Scientist: The target is a GNAT family acetyltransferase from Actinomadura madurae: MSPASPHFCFVADADGGPVGFVTGMVGPIGLFENRAGRIEDLFVLPAHRRRGLATELVDAAVAELGRRGVVVYNVEVPHDWRAGLAFWRRRRHWKQDAVVFSRYD

The starting binder is a nanobody, numbered sequentially rather than by an antibody scheme: QVQLQESGGGLVQAGGSLRLSCAASRSISGSSRVNWYRQPPGMQRELVATINSYGDTDYADSVKGRFTISRDRARNTVYLQMNSLKPEDTGVYYCNALILSFELRIIREYWGQGTQVTVSS

Folding the sequences together gives this model.
Amino acid sequence: MSPASPHFCFVADADGGPVGFVTGMVGPIGLFENRAGRIEDLFVLPAHRRRGLATELVDAAVAELGRRGVVVYNVEVPHDWRAGLAFWRRRRHWKQDAVVFSRYD
Amino acid sequence: QVQLQESGGGLVQAGGSLRLSCAASRSISGSSRVNWYRQPPGMQRELVATINSYGDTDYADSVKGRFTISRDRARNTVYLQMNSLKPEDTGVYYCNALILSFELRIIREYWGQGTQVTVSS
């Protein structure tokens, strides 16, 4: 559980306790010799939204992924999560690029 | 632990100017966002201006063109220059900082104590 762990987490701490977090990971990608980065979770308690916390959490995750040498930054947003889609569509450097199809057995 | 101290508030006539300062007790030159909020009498606190660690700024519509947020990294201080003041700008102005400790993987929020701005007609 060395420096080689592909996962990371940043926590936002306000009002004496945790009010949000971001998680991410680095993994191999078949089209690249370098690594791909992924933001997995992003959450801020409703009462603490619109204070820039989500943006600062994303910036921290992007900086960590950059430190790890990723060549692409991904996030998957559930199709029916309107607030999440709105948040990510407002981000300048992020483009809707692909659709994920899932199979459950 | 970071402490934020606002200064520069006071009484001013409409059309006048004030410059608020927010001084940090230690360096916040790393990854930090600094916000100015205000709380008008009998109303909820509202965001006025923001500046991120890269120097990008944004403002509430009610103050655009009149207020300017700026940062002096050498002095660990953020300023809010308020020009063409109106009575509706009256309120307690608060400094707020979101400070990343990359090593601890924590973003912490800090508030100042507030400084009163009163704009008379």
């Amino acid at each position: 559980m060395s420096p080689a762990s592909p996962h990371f987490c940043f926590v936002a701490d306000a009002d004496g306790g945790p009010v949000g977090f971001v998680t991410g990971m680095v993994g191999p990608i078949g089209l690249f010799e370098n690594r791909a980065g992924r933001i997995e979770d992003l959450f801020v308690l409703p009462a603490h939204r619109r204070r820039g916390l989500a943006t600062e959490l994303v910036d921290a995750a992007v900086a960590e992924l950059g430190r790890r040498g990723v060549v692409v930054y991904n996030v998957e947003v559930p199709h029916d999560w309107r607030a999440g889609l709105a948040f990510w569509r407002r981000r300048r450097h992020w483009k809707q690029d692909a659709v994920v199809f899932s199979r459950y057995d | 632990q970071v402490q934020l101290q606002e200064s520069g508030g006071g009484l001013v006539q409409a059309g006048g100017s004030l410059r608020l300062s927010c001084a940090a007790s230690r360096s916040i030159s790393g990854s930090s966002r600094v916000n100015w909020y205000r709380q008008p009498p009998g109303m909820q606190r509202e965001l006025v201006a923001t500046i991120n660690s890269y120097g990008d700024t944004d403002y509430a519509d009610s103050v655009k063109g009149r207020f300017t947020i700026s940062r002096d990294r050498a002095r660990n201080t953020v300023y809010l220059q308020m020009n063409s003041l109106k009575p509706e700008d009256t309120g307690v102005y608060y400094c707020n900082a979101l400070i990343l400790s990359f090593e601890l993987r924590i973003i912490r929020e800090y508030w100042g104590q507030g400084t009163q701005v009163t704009v008379s007609s």

Where do they meet?

Colleague: All structures and outcomes here are computed, not measured. The site is a target strand beside a helix. In the binder's CDR3, R105, I107 and E109 form backbone hydrogen bonds with target strand residues V11 and D13, while L100 and F102 cover target F10 and the neighbouring helix. Binder R33, R105 and E109 form salt bridges with target E56, E64 and R51, respectively.

Scientist: Is R33I+F102V a poorer binder than the starting design, our first parent?

Colleague: Yes, far poorer in the prediction, with no reliable placement on the target. Isoleucine cannot keep CDR1's salt bridge to target E56, and valine offers less surface to target F10, A63 and E64. Either could matter.

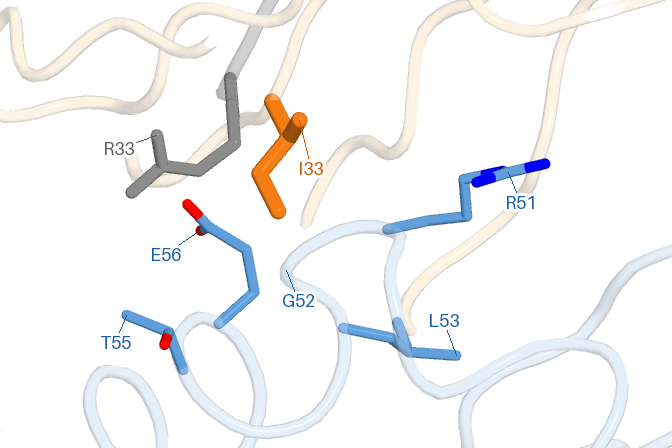
R33I near target G52 and E56, with the old side chain gray, the new one orange and target residues blue. In every panel, a dashed line is a polar contact in that particular model; the text follows the consensus of the predictions, so the two can differ.

Scientist: Will R33F+L100M+F102L let the binder engage more strongly?

Colleague: No, it is predicted to bind far less strongly, and its position is uncertain. The bridge to target E56 is again impossible, and staying hydrophobic over target F10 evidently does not rescue the combination.

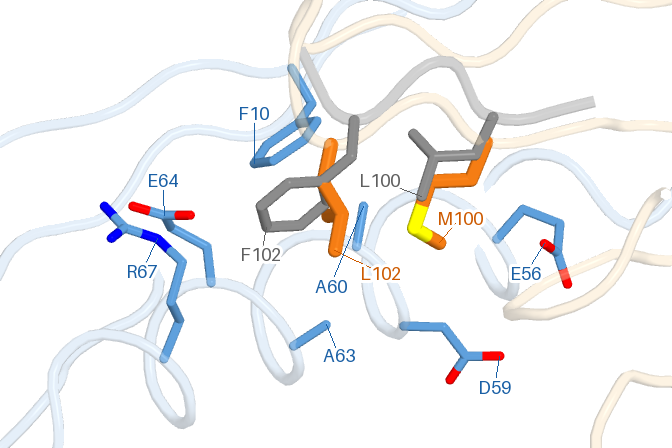
F102L and L100M near target F10, A60 and A63.

Scientist: Is binding enhanced by Y54R+L98Y?

Colleague: Yes, predicted binding is enhanced. In CDR2, arginine replaces a tyrosine with no lasting contact and forms a salt bridge with target D59. In CDR3, Y98 lies against target R51 and L53, where leucine touched G52, L53 and E56. Charge pairing and a broad ring against arginine could both help. This becomes the parent.

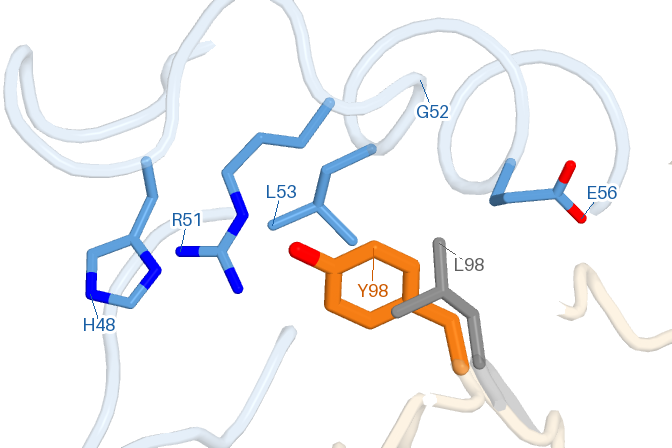
L98Y beside target R51, L53 and E56.

Scientist: Does R54A+F102L outperform that parent?

Colleague: It underperforms in the model. Alanine gives up the bridge to target D59. Leucine keeps target F10 and touches R67, but leaves A63 and E64, so weaker helix packing may contribute.

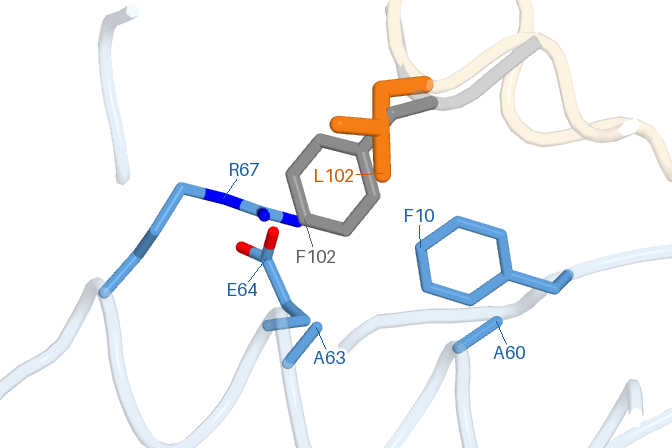
F102L near target F10, E64 and R67.

Scientist: Consider R33N+F102Y+E109N. Does it raise, lower or preserve binding?

Colleague: It lowers predicted binding sharply. Binder N33 hydrogen-bonds to the backbone of target R51, and binder Y102 to target E64, but the salt bridges to target E56 and R51 vanish. Neutral hydrogen bonds may be poor substitutes here.

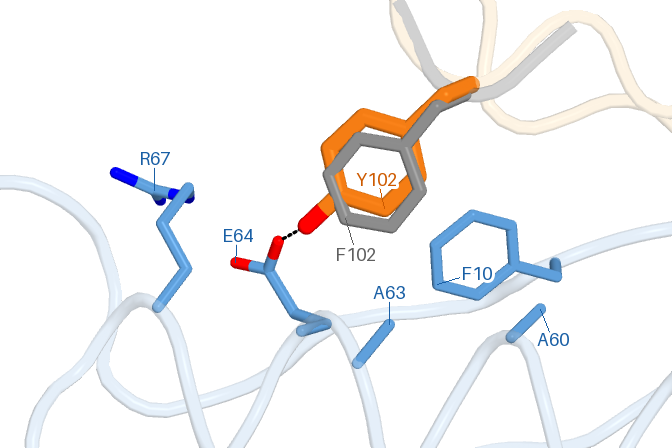
F102Y near target F10, E64 and R67.

Scientist: Is the binder improved by R33H+L100R+E109R?

Colleague: It appears not; predicted binding worsens greatly, and no dependable complex emerges. Judging from the parent, one arginine would put charge against target F10 and A60, and the other would face target R51 with a like charge.

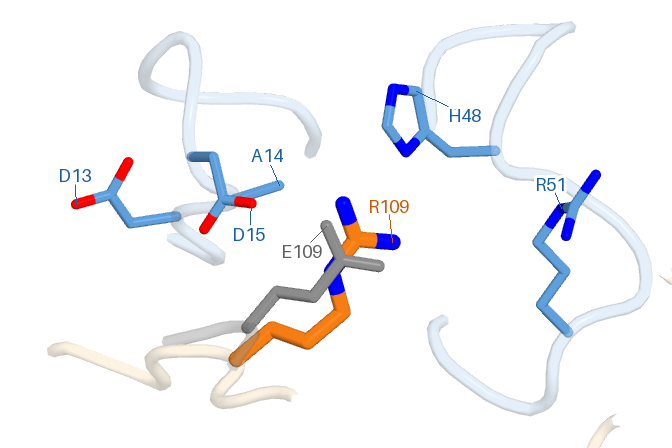
E109R near target D13, D15 and R51.

Scientist: Is R54Y+Y98Q+L100R a poorer binder?

Colleague: Much poorer, the model says, without a trustworthy arrangement. It removes the partner for target D59 and the ring against target R51, while again charging a hydrophobic contact.

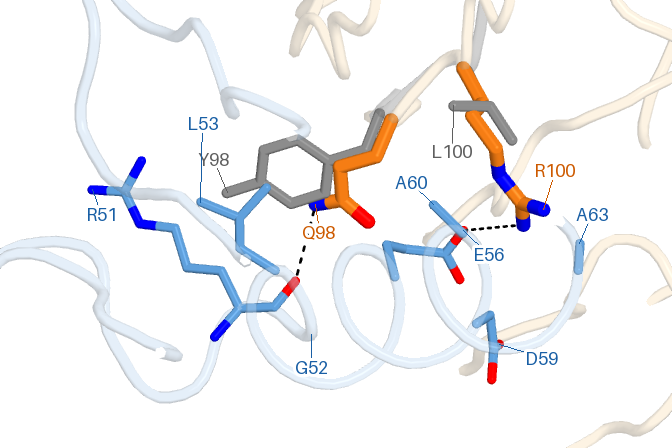
Y98Q and L100R near target R51, L53 and A60.

Scientist: Will N52D+Y98D strengthen engagement?

Colleague: No, it is expected to be far weaker. Binder D98 bridges to target R51 but leaves L53 and sits near the acidic E56. Binder position 52 loses its faint contact with that glutamate. Repulsion and lost packing may outweigh the new bridge.

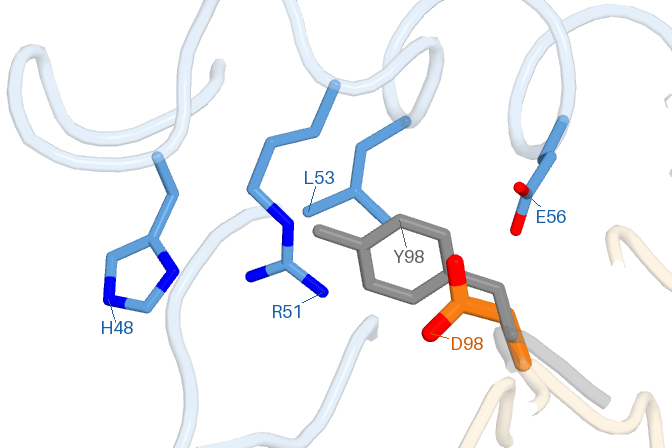
Y98D near target R51 and E56.

Scientist: Does I106W+E109H enhance binding?

Colleague: Computed binding is greatly diminished, and the binder cannot be placed with confidence. Histidine lacks the negative charge that paired with target R51. Tryptophan also adds bulk where isoleucine only grazed the target strand.

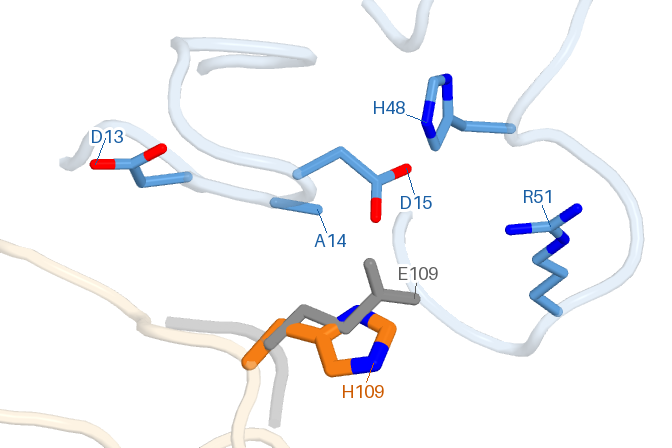
E109H near target D13, A14 and R51.

Scientist: Would S31N+N96T+I106V outperform the parent?

Colleague: It does in the prediction. Binder positions 31 and 96 have no lasting target contact before or after, and valine skims the strand as isoleucine did. Elsewhere, binder N35 gains a hydrogen bond to target R51's backbone, and binder Y37 packs against that arginine. The benefit may be indirect. This is the new parent.

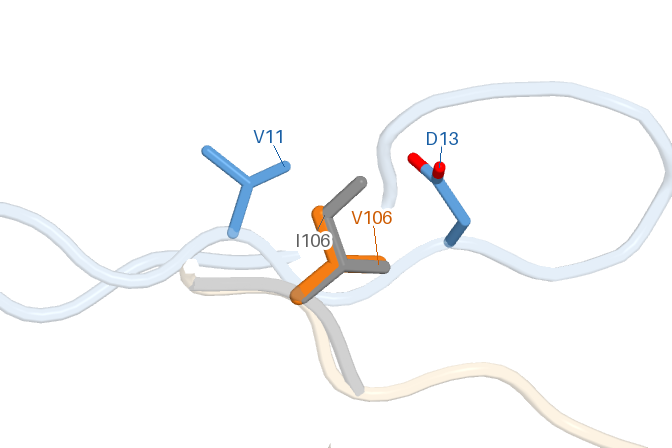
I106V beside target V11 and D13.

Scientist: What does T96S+L104E do to binding?

Colleague: It raises predicted binding, and both changes carry forward. Neither position steadily touches the target before or after. Binder Y37 loses its packing against target R51, and binder R108 its bridge to target D13, so contacts do not explain the gain.

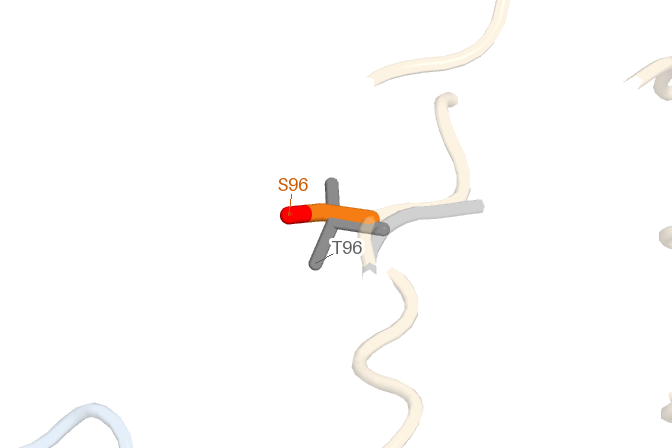
T96S, with no target residue close enough to show.

Scientist: Is R33A+I107N an improvement?

Colleague: Apparently not; modelled binding worsens. Alanine still touches target G52 and E56, without the salt bridge. Asparagine keeps the backbone bonds to the strand but trades packing on target E56 and L57 for L53, and its polar amide may suit that largely hydrophobic groove poorly. Binder E109 also loses its bridge to target R51.

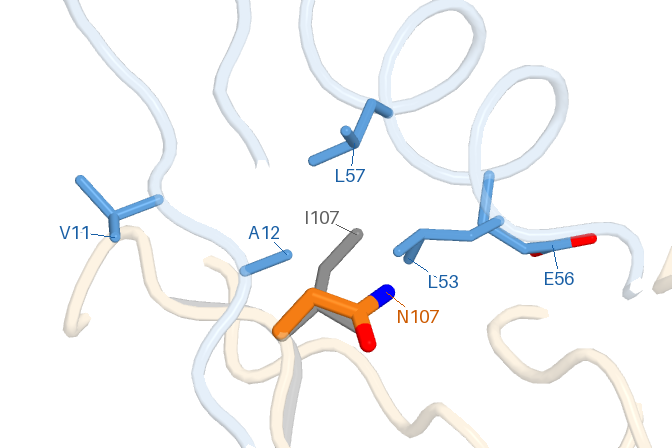
I107N among target A12, L53 and L57.

Scientist: Is Y98E+F102T poorer than the parent?

Colleague: Far poorer, by prediction, with no convincing placement. Both rings go: an acid would sit near target E56, and small, polar threonine would replace a ring spanning target F10, A63, E64 and R67.

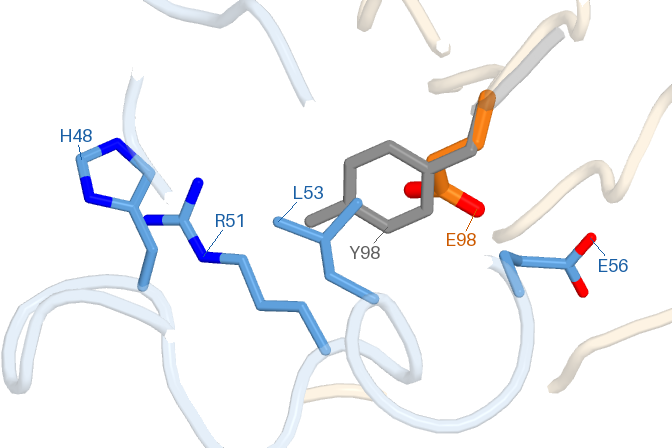
Y98E near target R51, L53 and E56.

Scientist: Will R33L+R105F bind more strongly?

Colleague: No, far less strongly in the model. Leucine keeps the packing on target G52 and E56, and phenylalanine touches target F8 and F10 while ending the like-charge approach to R67 and R68. But the bridges to target E56 and E64 disappear, as does binder E109's to target R51, which probably costs more.

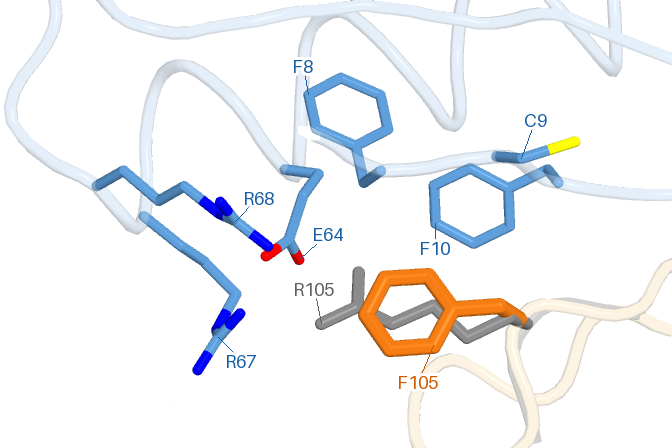
R105F near target F8, F10 and E64.

Scientist: Is binding enhanced by N31S+Y98L+E103A?

Colleague: It is predicted to be diminished. Binder positions 31 and 103 stay off the target. Leucine returns to target G52, L53 and E56 and leaves R51. That hints at the tyrosine's value, although changes away from the interface can matter too.

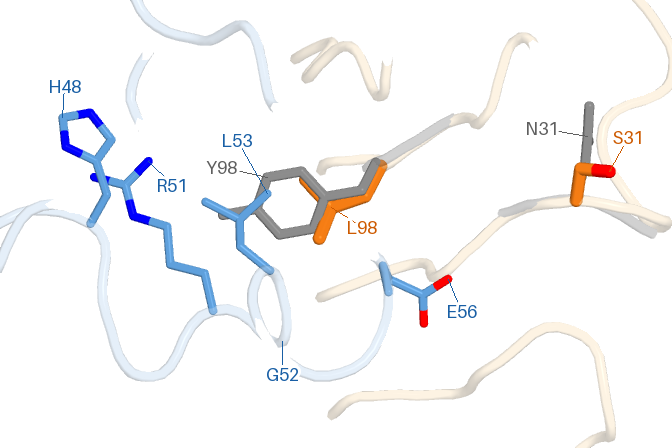
Y98L and N31S, shown with target R51, L53 and E56.

Scientist: Does G55D+Y98W outperform the parent?

Colleague: It underperforms by a wide predicted margin. Binder position 55 makes no lasting contact either way. Tryptophan keeps target L53 but touches V19 instead of R51, and binder N35 and E109 lose their bonds to that arginine. The larger ring may disrupt this corner, or losing glycine may strain CDR2.

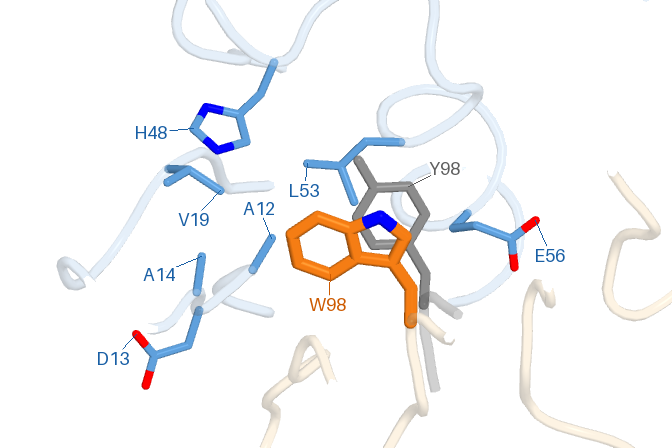
Y98W near target V19 and L53.

Scientist: Consider N35F+N52F+R54N. Which way does binding move?

Colleague: Down, in the prediction. Binder F35 packs against target R51 in place of a hydrogen bond, and binder F52 only brushes target E56, as asparagine did. Binder N54 loses the bridge to target D59, which the added rings apparently cannot offset.

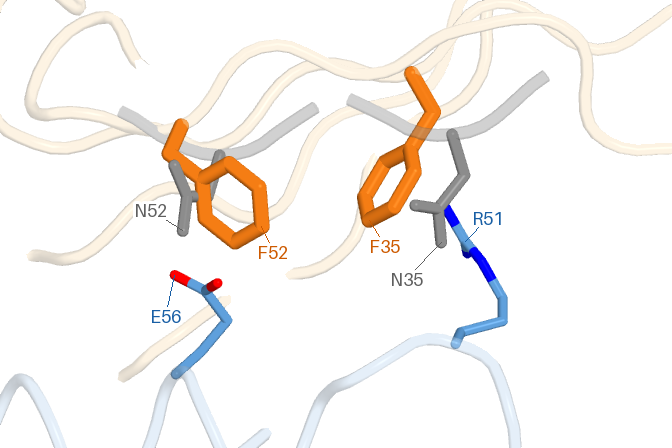
N35F and N52F near target R51 and E56.

Scientist: Is the binder improved by N52Q+L100I+R105K?

Colleague: It seems not; computed binding is far worse. Glutamine grazes target T55 instead of E56, and isoleucine keeps target F10 and A60. Lysine retains the backbone bond to target V11 but loses the bridge to E64, and binder F102 also leaves that glutamate. Positive charge alone may not replace arginine's reach and shape.

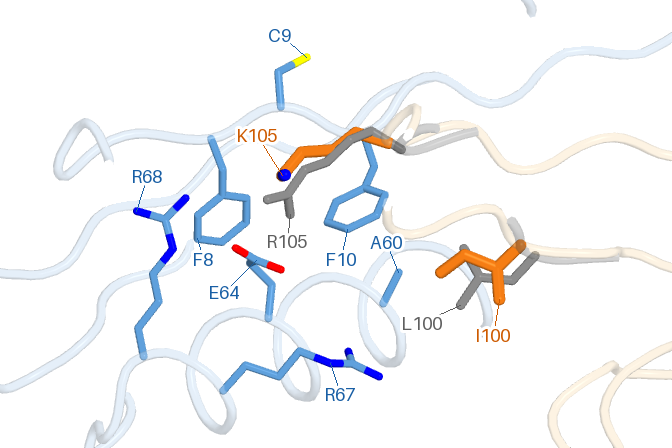
R105K and L100I near target F10, A60 and E64.

Scientist: Is N35D+N52P a poorer binder?

Colleague: Yes, far poorer as modelled. Aspartate cannot donate asparagine's side-chain hydrogen bond to the backbone of target R51, and hardly touches it. Proline still just brushes target E56 but may reshape CDR2, since binder R54 loses its bridge to target D59.

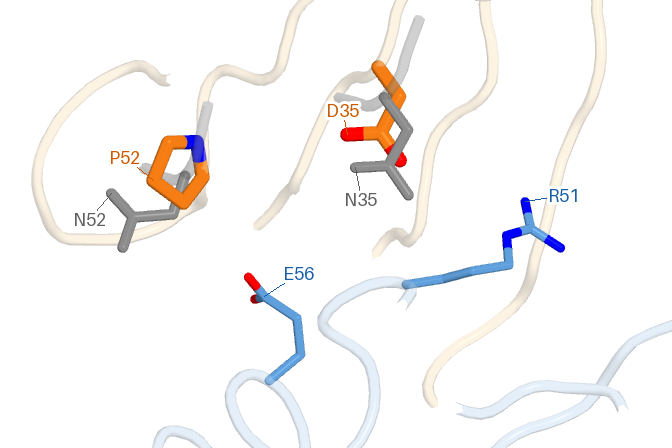
N35D and N52P near target R51 and E56.

Scientist: Which design is best overall?

Colleague: The one carrying S31N+Y54R+N96S+L98Y+L104E+I106V. It is predicted to bind far better than the start, with a confidently modelled interface.

Its sequence is: QVQLQESGGGLVQAGGSLRLSCAASRSISGNSRVNWYRQPPGMQRELVATINSRGDTDYADSVKGRFTISRDRARNTVYLQMNSLKPEDTGVYYCSAYILSFEERVIREYWGQGTQVTVSS

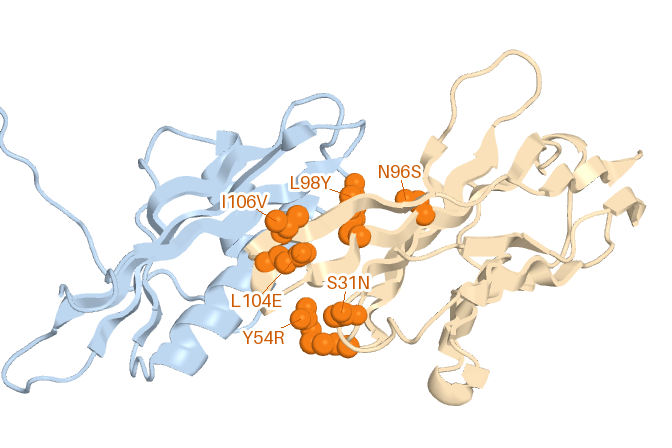
The final complex, with the target pale blue, the binder pale orange and side chains that differ from the start as orange spheres.

Scientist: What does this target want from a binder?

Colleague: The predictions favor a CDR3 that pairs with the target strand through R105, I107 and E109, with hydrophobic binder side chains alongside: L100 and F102 over target F10 and the helix, and I107 against target A12 and L57. They favor arginines at binder positions 33, 54 and 105, facing target E56, D59 and E64. Target R51 is best served by binder Y98's ring, E109's acid and N35's amide.

They disfavor giving up those salt bridges, putting charged or small polar side chains at the hydrophobic contacts, and placing an acid or tryptophan at binder position 98. Since every variant combines changes, each preference for a single position remains an inference.